# Side-chain swaps in a minibinder for kinesin light chain

Target, a kinesin light chain sequence from Prymnesiophyceae: QLLQDKGDLTRAEALLGEALQGCRETLGDRDPKTLTSINNLSALLYAKGDLDGAEPLLREVVAGFRDTLGDGHPSTLSFIYGLASLLQEQGKLGEAIPLFREELEGCAARYGEEHKET

Starting binder, 93 residues: SKELVEAVFELFQMAVPVVLELLERYEEAEKNGDPEEEARLEPFIHKFLDLYYPLRQLIKRVARARNGEDEEEAAKAAAEAAERFEELLEQLN

Folding the sequences together gives this model.
Amino acid sequence: QLLQDKGDLTRAEALLGEALQGCRETLGDRDPKTLTSINNLSALLYAKGDLDGAEPLLREVVAGFRDTLGDGHPSTLSFIYGLASLLQEQGKLGEAIPLFREELEGCAARYGEEHKET
Amino acid sequence: SKELVEAVFELFQMAVPVVLELLERYEEAEKNGDPEEEARLEPFIHKFLDLYYPLRQLIKRVARARNGEDEEEAAKAAAEAAERFEELLEQLN
Repeated sequence: QLLQDKGDLTRAEALLGEALQGCRETLGDRDPKTLTSINNLSALLYAKGDLDGAEPLLREVVAGFRDTLGDGHPSTLSFIYGLASLLQEQGKLGEAIPLFREELEGCAARYGEEHKET
Repeated sequence: SKELVEAVFELFQMAVPVVLELLERYEEAEKNGDPEEEARLEPFIHKFLDLYYPLRQLIKRVARARNGEDEEEAAKAAAEAAERFEELLEQLN
């Protein structure tokens, strides 16, 4: 049972890797579908405990959404938080904190605007 | 109720500067080469971040529910957010 579950993750990783390669070749590195594919692979590596493998992929996702949606976009902020959380779990708190701060400021500004409008 | 929803938004806005100050103090300790202060702040930062992010997600739910005029969901999310604020305040003591 445990070995079968591990095999399922390995098959999922291979499939996600092939899908990502296809997205990069056909849509480009910054296309939302490519970025989503990168994020899916990063999340799988995270689930396998491979934080070092997940980190560069999630950095690429964040950079891509910054470039295409902007730093304050809700999706960009969510991925920034994801990267900060990964770095925190790796023990890289000094790298994580500026990202947490950025996410916090972005979210507070959005919800402050929603509060004033009500 | 609408009063609880408004209180939750106000509490969220009041909490942001406190969390930012803690993060800034850690960055200053790191810049100044003060590993004892980094170690002192680290448990508080981890505790705040672990509690704050679920609260932020609940605040997003409240805002989304209000925009969709789903008062029942907004009240449910606000009640959960209030519980998280109480938990956060207990950690400060």

The site is largely helical. Target residues Leu93, Ile97, Phe100 and Leu104 form a hydrophobic strip bordered by Arg101 and Glu103, with Tyr111 and His115 farther along. The binder meets it with its first two helices.

All structures and outcomes here are computed, and none comes from an assay. Each step swaps binder residues in the template, the best design so far, and is judged against it.

## 1. Position 59

The Ile59 to Lys variant shows improved predicted binding. On helix 2, isoleucine rests against target Tyr111. Lysine keeps that contact and adds a salt bridge to target Glu114, probably benefiting from a greasy stem with a charged tip. This becomes the template.

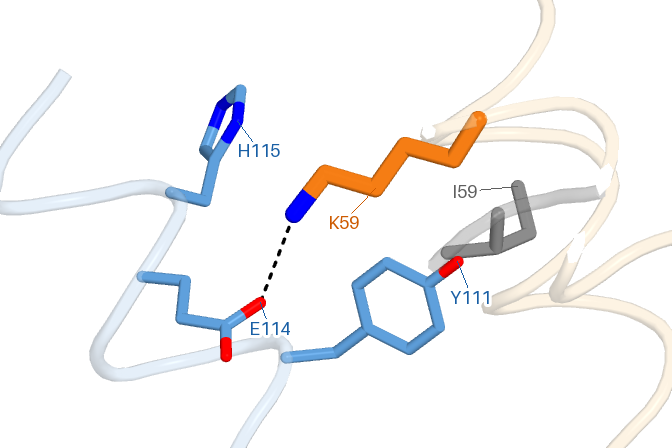
Ile59 to Lys near target Tyr111, Glu114 and His115, with the old side chain gray, the new one orange and target residues blue. Throughout, dashed lines are the polar contacts of just the one model drawn; only those that persist from model to model count as bonds in the text.

## 2. Position 27

Upon swapping Glu27 to Val, the complex is predicted to form far less readily. This helix 1 glutamate lies against target Ile97 and pairs with target Arg101. The variant cannot be placed reliably, plausibly because valine lacks both the reach and the charge. Glu27 stays.

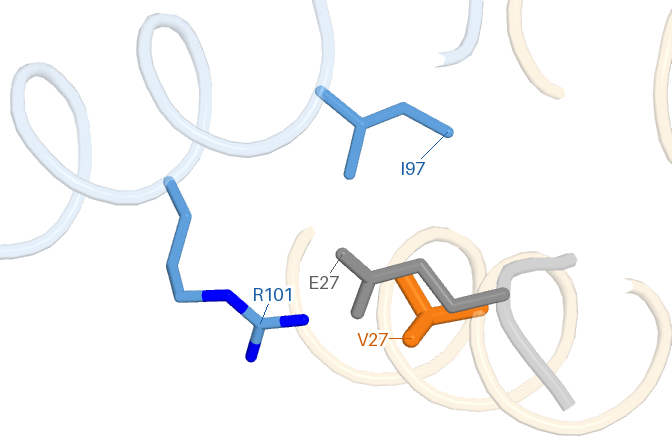
Glu27 to Val, with target Ile97 and Arg101.

## 3. Positions 9 and 23

With Phe9 to Ile and Leu23 to Ile, binding drops sharply, per the model. Both sit on helix 1: Phe9 meets target Tyr111 and His115, and Leu23 meets target Ile97, Phe100 and Arg101. No dependable complex emerges. Isoleucine branches close to the backbone and may fit either spot poorly, so the cause is unresolved. Both swaps are discarded.

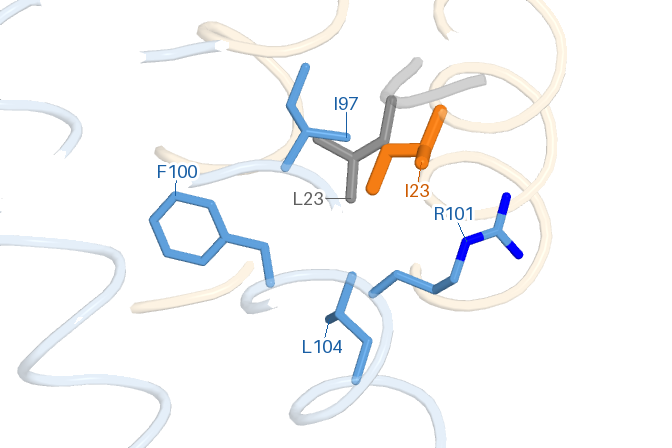
Leu23 to Ile, with target Ile97, Phe100, Arg101 and Leu104.

## 4. Positions 12 and 23

Phe12 to Tyr with Leu23 to Trp probably leaves the binder holding the target far less tightly, by prediction. Phe12, on helix 1, touches target Ala108 and Tyr111. The variant's placement is uncertain. An added hydroxyl could crowd that spot, or tryptophan could overfill the space beside target Phe100. Neither is kept.

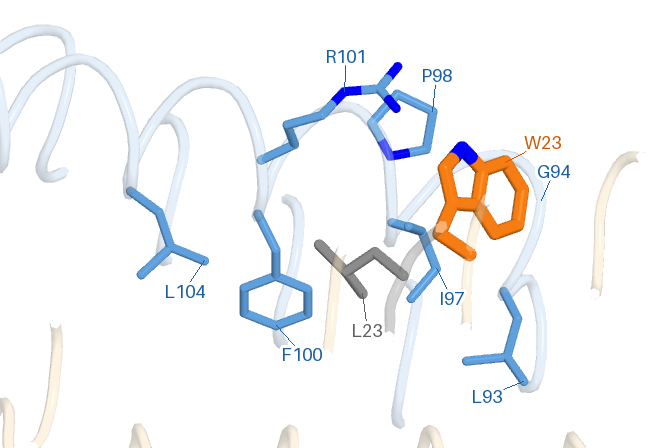
Leu23 to Trp, with target residues including Ile97, Phe100, Arg101 and Leu104.

## 5. Positions 2 and 23

The variant with Lys2 to Arg and Leu23 to Phe shows improved predicted binding. Position 2, at the start of helix 1, has no lasting target contact either way. Phe23 retains leucine's partners, target Ile97, Phe100 and Arg101, while binder Ile45 gains contact with target Leu93. A flat ring may fill this patch better, although the swaps are not tested separately. Both enter the template.

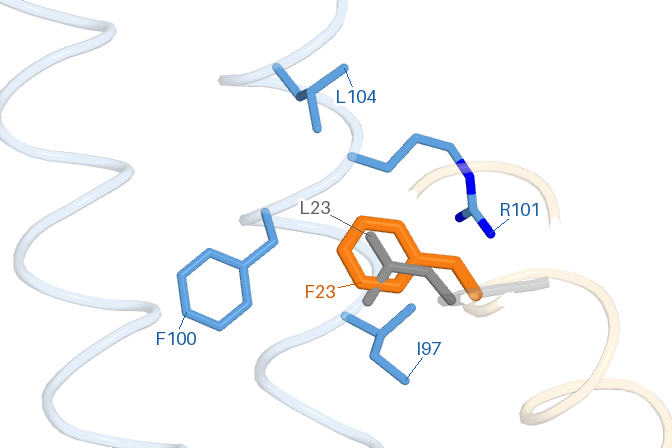
Leu23 to Phe, with target Ile97, Phe100, Arg101 and Leu104.

## 6. Positions 52 and 53

Upon swapping Tyr52 to Glu and Tyr53 to Trp, the modelled complex forms about as readily. On helix 2, Glu52 still touches target Leu104 but loses tyrosine's hydrogen bond and packing with target Glu103. Trp53 only grazes target Tyr81, which tyrosine leans on. These losses do not explain the level result. The template is unchanged.

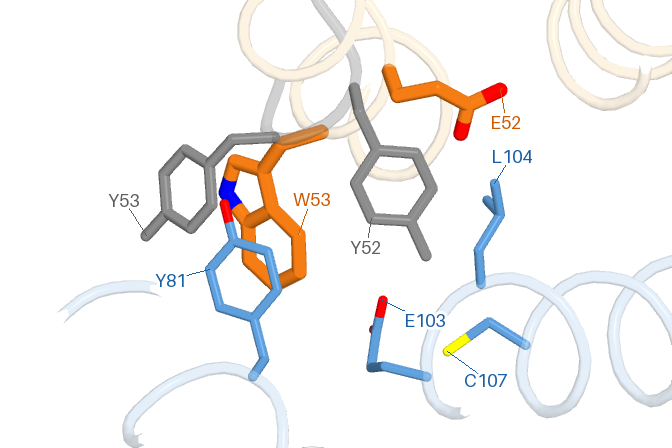
Tyr52 to Glu and Tyr53 to Trp, with target Tyr81, Glu103, Leu104 and Cys107.

## 7. Position 30

With Glu30 to Asp, binding holds roughly steady, per the model. This helix 1 glutamate just brushes target Gly94, and the shorter aspartate makes no lasting contact. Binder Leu20 also loses touch with target Glu105. Both contacts appear marginal, and Glu30 remains.

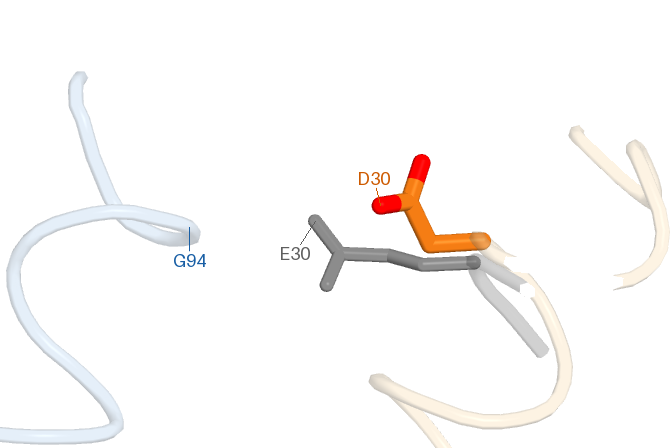
Glu30 to Asp, with target Gly94.

## 8. Positions 46 and 56

His46 to Lys with Arg56 to Lys, both on helix 2, is predicted to leave the binder holding about as tightly. Lys46 touches target Gln88 without histidine's hydrogen bond, while Lys56 preserves the salt bridge to target Glu103. Binder Glu10 gains a hydrogen bond to target Tyr111, but binder Val19 and Leu20 lose target Leu104. Gains and losses may cancel, and the template stands.

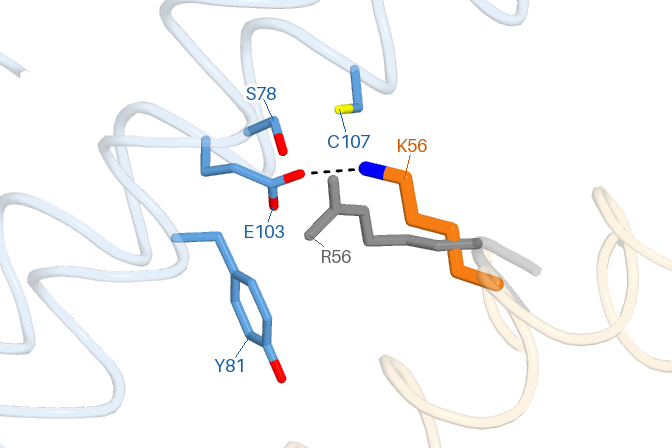
Arg56 to Lys, with target Ser78, Tyr81, Glu103 and Cys107.

## 9. Position 49

The Leu49 to Phe variant shows reduced predicted binding. From helix 2, leucine nestles against target Phe100. Phenylalanine also reaches target Gln88 and Leu93, but binder Leu20 loses target Leu104. The bulkier ring may nudge the binder out of its best seating, so extra contacts need not mean a better fit. Leu49 stays.

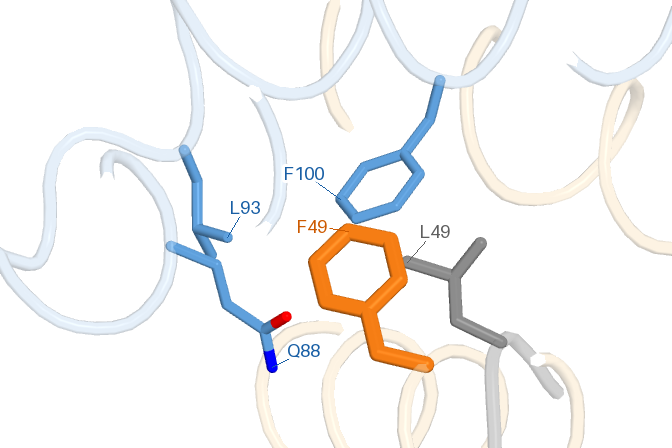
Leu49 to Phe, with target Gln88, Leu93 and Phe100.

## 10. Positions 6 and 23

Upon swapping Glu6 to Asp and Phe23 to Ser, the modelled complex forms far less readily. Asp6, on helix 1, keeps the hydrogen bond to target His115. Ser23 hydrogen-bonds to target Arg101 but gives up the ring's packing against it, Ile97 and Phe100. Binder Leu20 also loses target Leu104. Uncovering the hydrophobic patch is the likelier cause, though not isolated here. Both swaps are dropped.

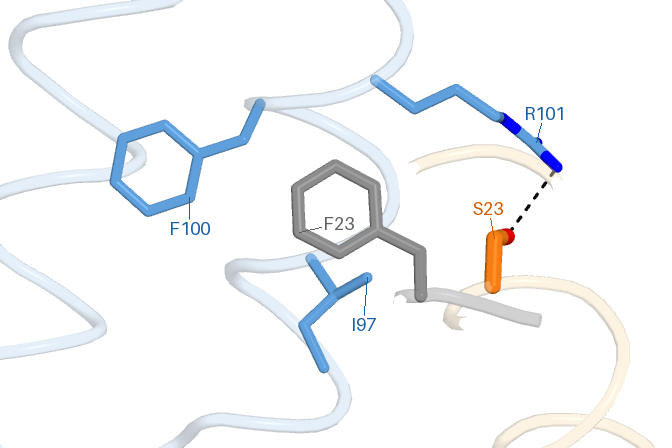
Phe23 to Ser, with target Ile97, Phe100 and Arg101.

## 11. Position 42

With Glu42 to Tyr, predicted binding holds about steady. Either side chain lies against target Leu93 from helix 2, suggesting that this position tolerates varied chemistry. Binder Glu10 and Tyr53 gain hydrogen bonds to the target, while binder Val19 loses target Leu104. The template keeps Glu42.

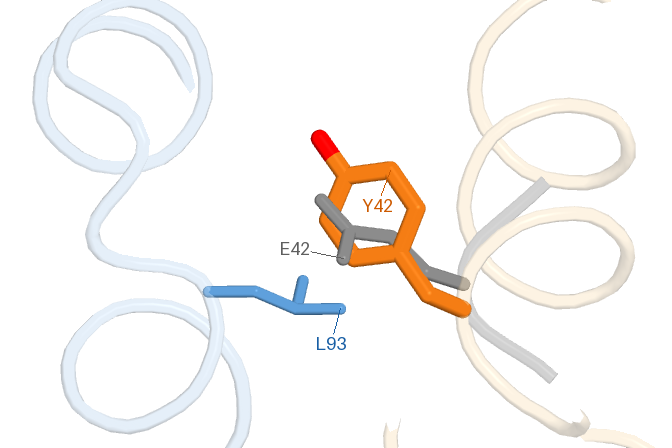
Glu42 to Tyr, with target Leu93.

## 12. Position 12

Phe12 to Leu probably leaves the binder holding more tightly, according to the model. Leucine gives up the ring's contacts with target Ala108 and Tyr111, and binder Leu20 loses target Leu104. However, binder Tyr53 gains a hydrogen bond to target Glu103, and binder Arg56 meets target Tyr111. Less bulk may let helix 2 settle more favorably. This becomes the template.

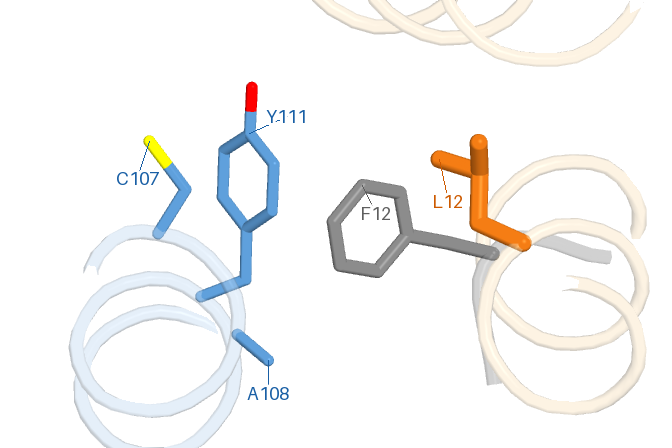
Phe12 to Leu, with target Cys107, Ala108 and Tyr111.

## 13. Positions 20 and 45

The variant with Leu20 to Gln and Ile45 to Tyr shows greatly reduced predicted binding. In the template, Leu20 on helix 1 lies along target Arg101, and Ile45 on helix 2 touches target Leu93. The variant finds no trustworthy position on the target. Polarity at 20, bulk at 45 or both could be responsible. Neither swap goes forward.

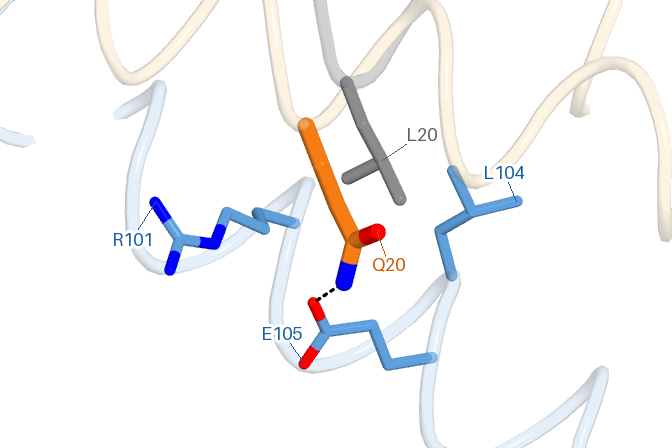
Leu20 to Gln, with target Arg101, Leu104 and Glu105.

## 14. Positions 46 and 84

Upon swapping His46 to Lys and Arg84 to Ile, the modelled complex forms more readily. Lys46 loses the hydrogen bond to target Gln88 and only skims it, while position 84, on helix 3, has no lasting target contact before or after. Binder Lys59 gains a hydrogen bond to target His115, as binder Val19 and Arg56 lose target Leu104 and Cys107, respectively.

The local contacts do not explain the gain. Lys46 also appears in the level result of step 8, with a different partner and template, so neither swap can take the credit. Both join the template.

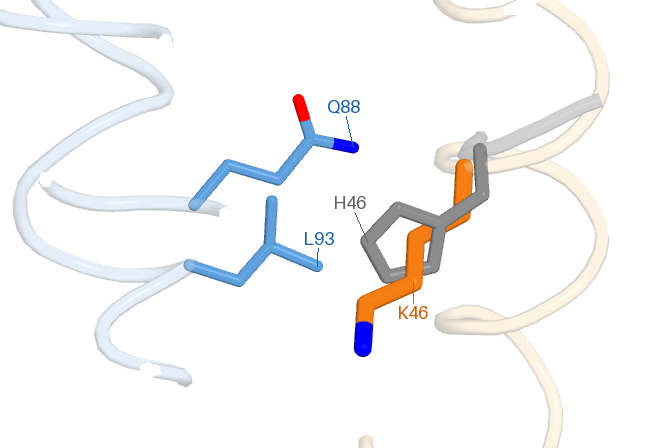
His46 to Lys, with target Gln88 and Leu93.

## 15. Position 24

With Glu24 to Asp, binding holds roughly steady, per the model. On helix 1, glutamate hardly reaches target Arg101, whereas aspartate forms a salt bridge with it. That may add little because binder Glu27 already pairs with this arginine. Glu24 stays.

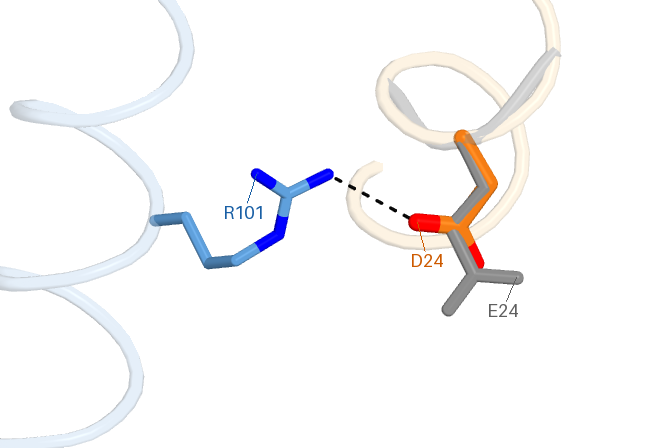
Glu24 to Asp, with target Arg101.

## 16. Position 19

Val19 to Ile is expected to leave the binder holding about as tightly. Both side chains merely brush target Leu104 from helix 1, so the extra carbon seems to add no useful packing. The template is unchanged.

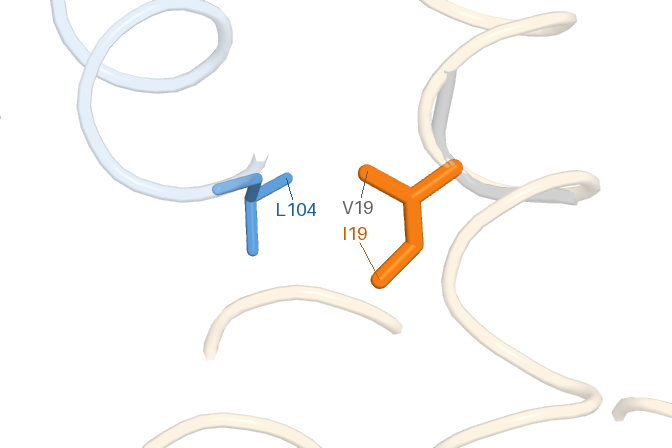
Val19 to Ile, with target Leu104.

## What this target wants

The best design is the template from step 14, carrying Lys2 to Arg, Phe12 to Leu, Leu23 to Phe, His46 to Lys, Ile59 to Lys and Arg84 to Ile. Its interface is modelled with confidence, and its predicted binding is far better than the starting binder's.

Final binder: SRELVEAVFELLQMAVPVVLELFERYEEAEKNGDPEEEARLEPFIKKFLDLYYPLRQLKKRVARARNGEDEEEAAKAAAEAAEIFEELLEQLN

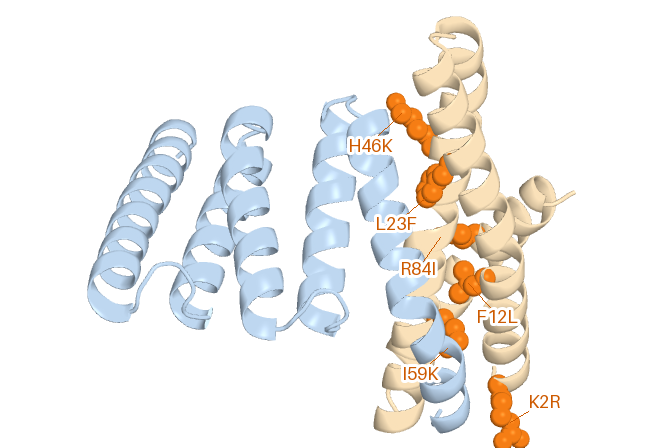
The whole final complex, with the target pale blue, the binder pale orange and side chains that differ from the start as orange spheres.

The predictions favor well-fitted hydrophobic cover for the target's strip. Binder Phe23 spans target Ile97, Phe100, Arg101 and Leu104, supported by binder Leu20, Tyr26, Ile45, Leu49 and Tyr52. Binder Phe9 covers target Tyr111 and His115, and leucine is preferred to phenylalanine at binder position 12.

Around that core, they favor long, complementary polar side chains. Binder Glu27 pairs with target Arg101, binder Tyr53 and Arg56 engage target Glu103, and binder Glu6 and Lys59 hydrogen-bond to target His115. The swaps tried at binder positions 19, 24, 30 and 42 make little difference.

They disfavor valine at binder position 27 and phenylalanine at 49. Isoleucine, tryptophan or serine at 23, isoleucine at 9, tyrosine at 12 or 45 and glutamine at 20 also warrant caution, though each fares badly only in a paired swap.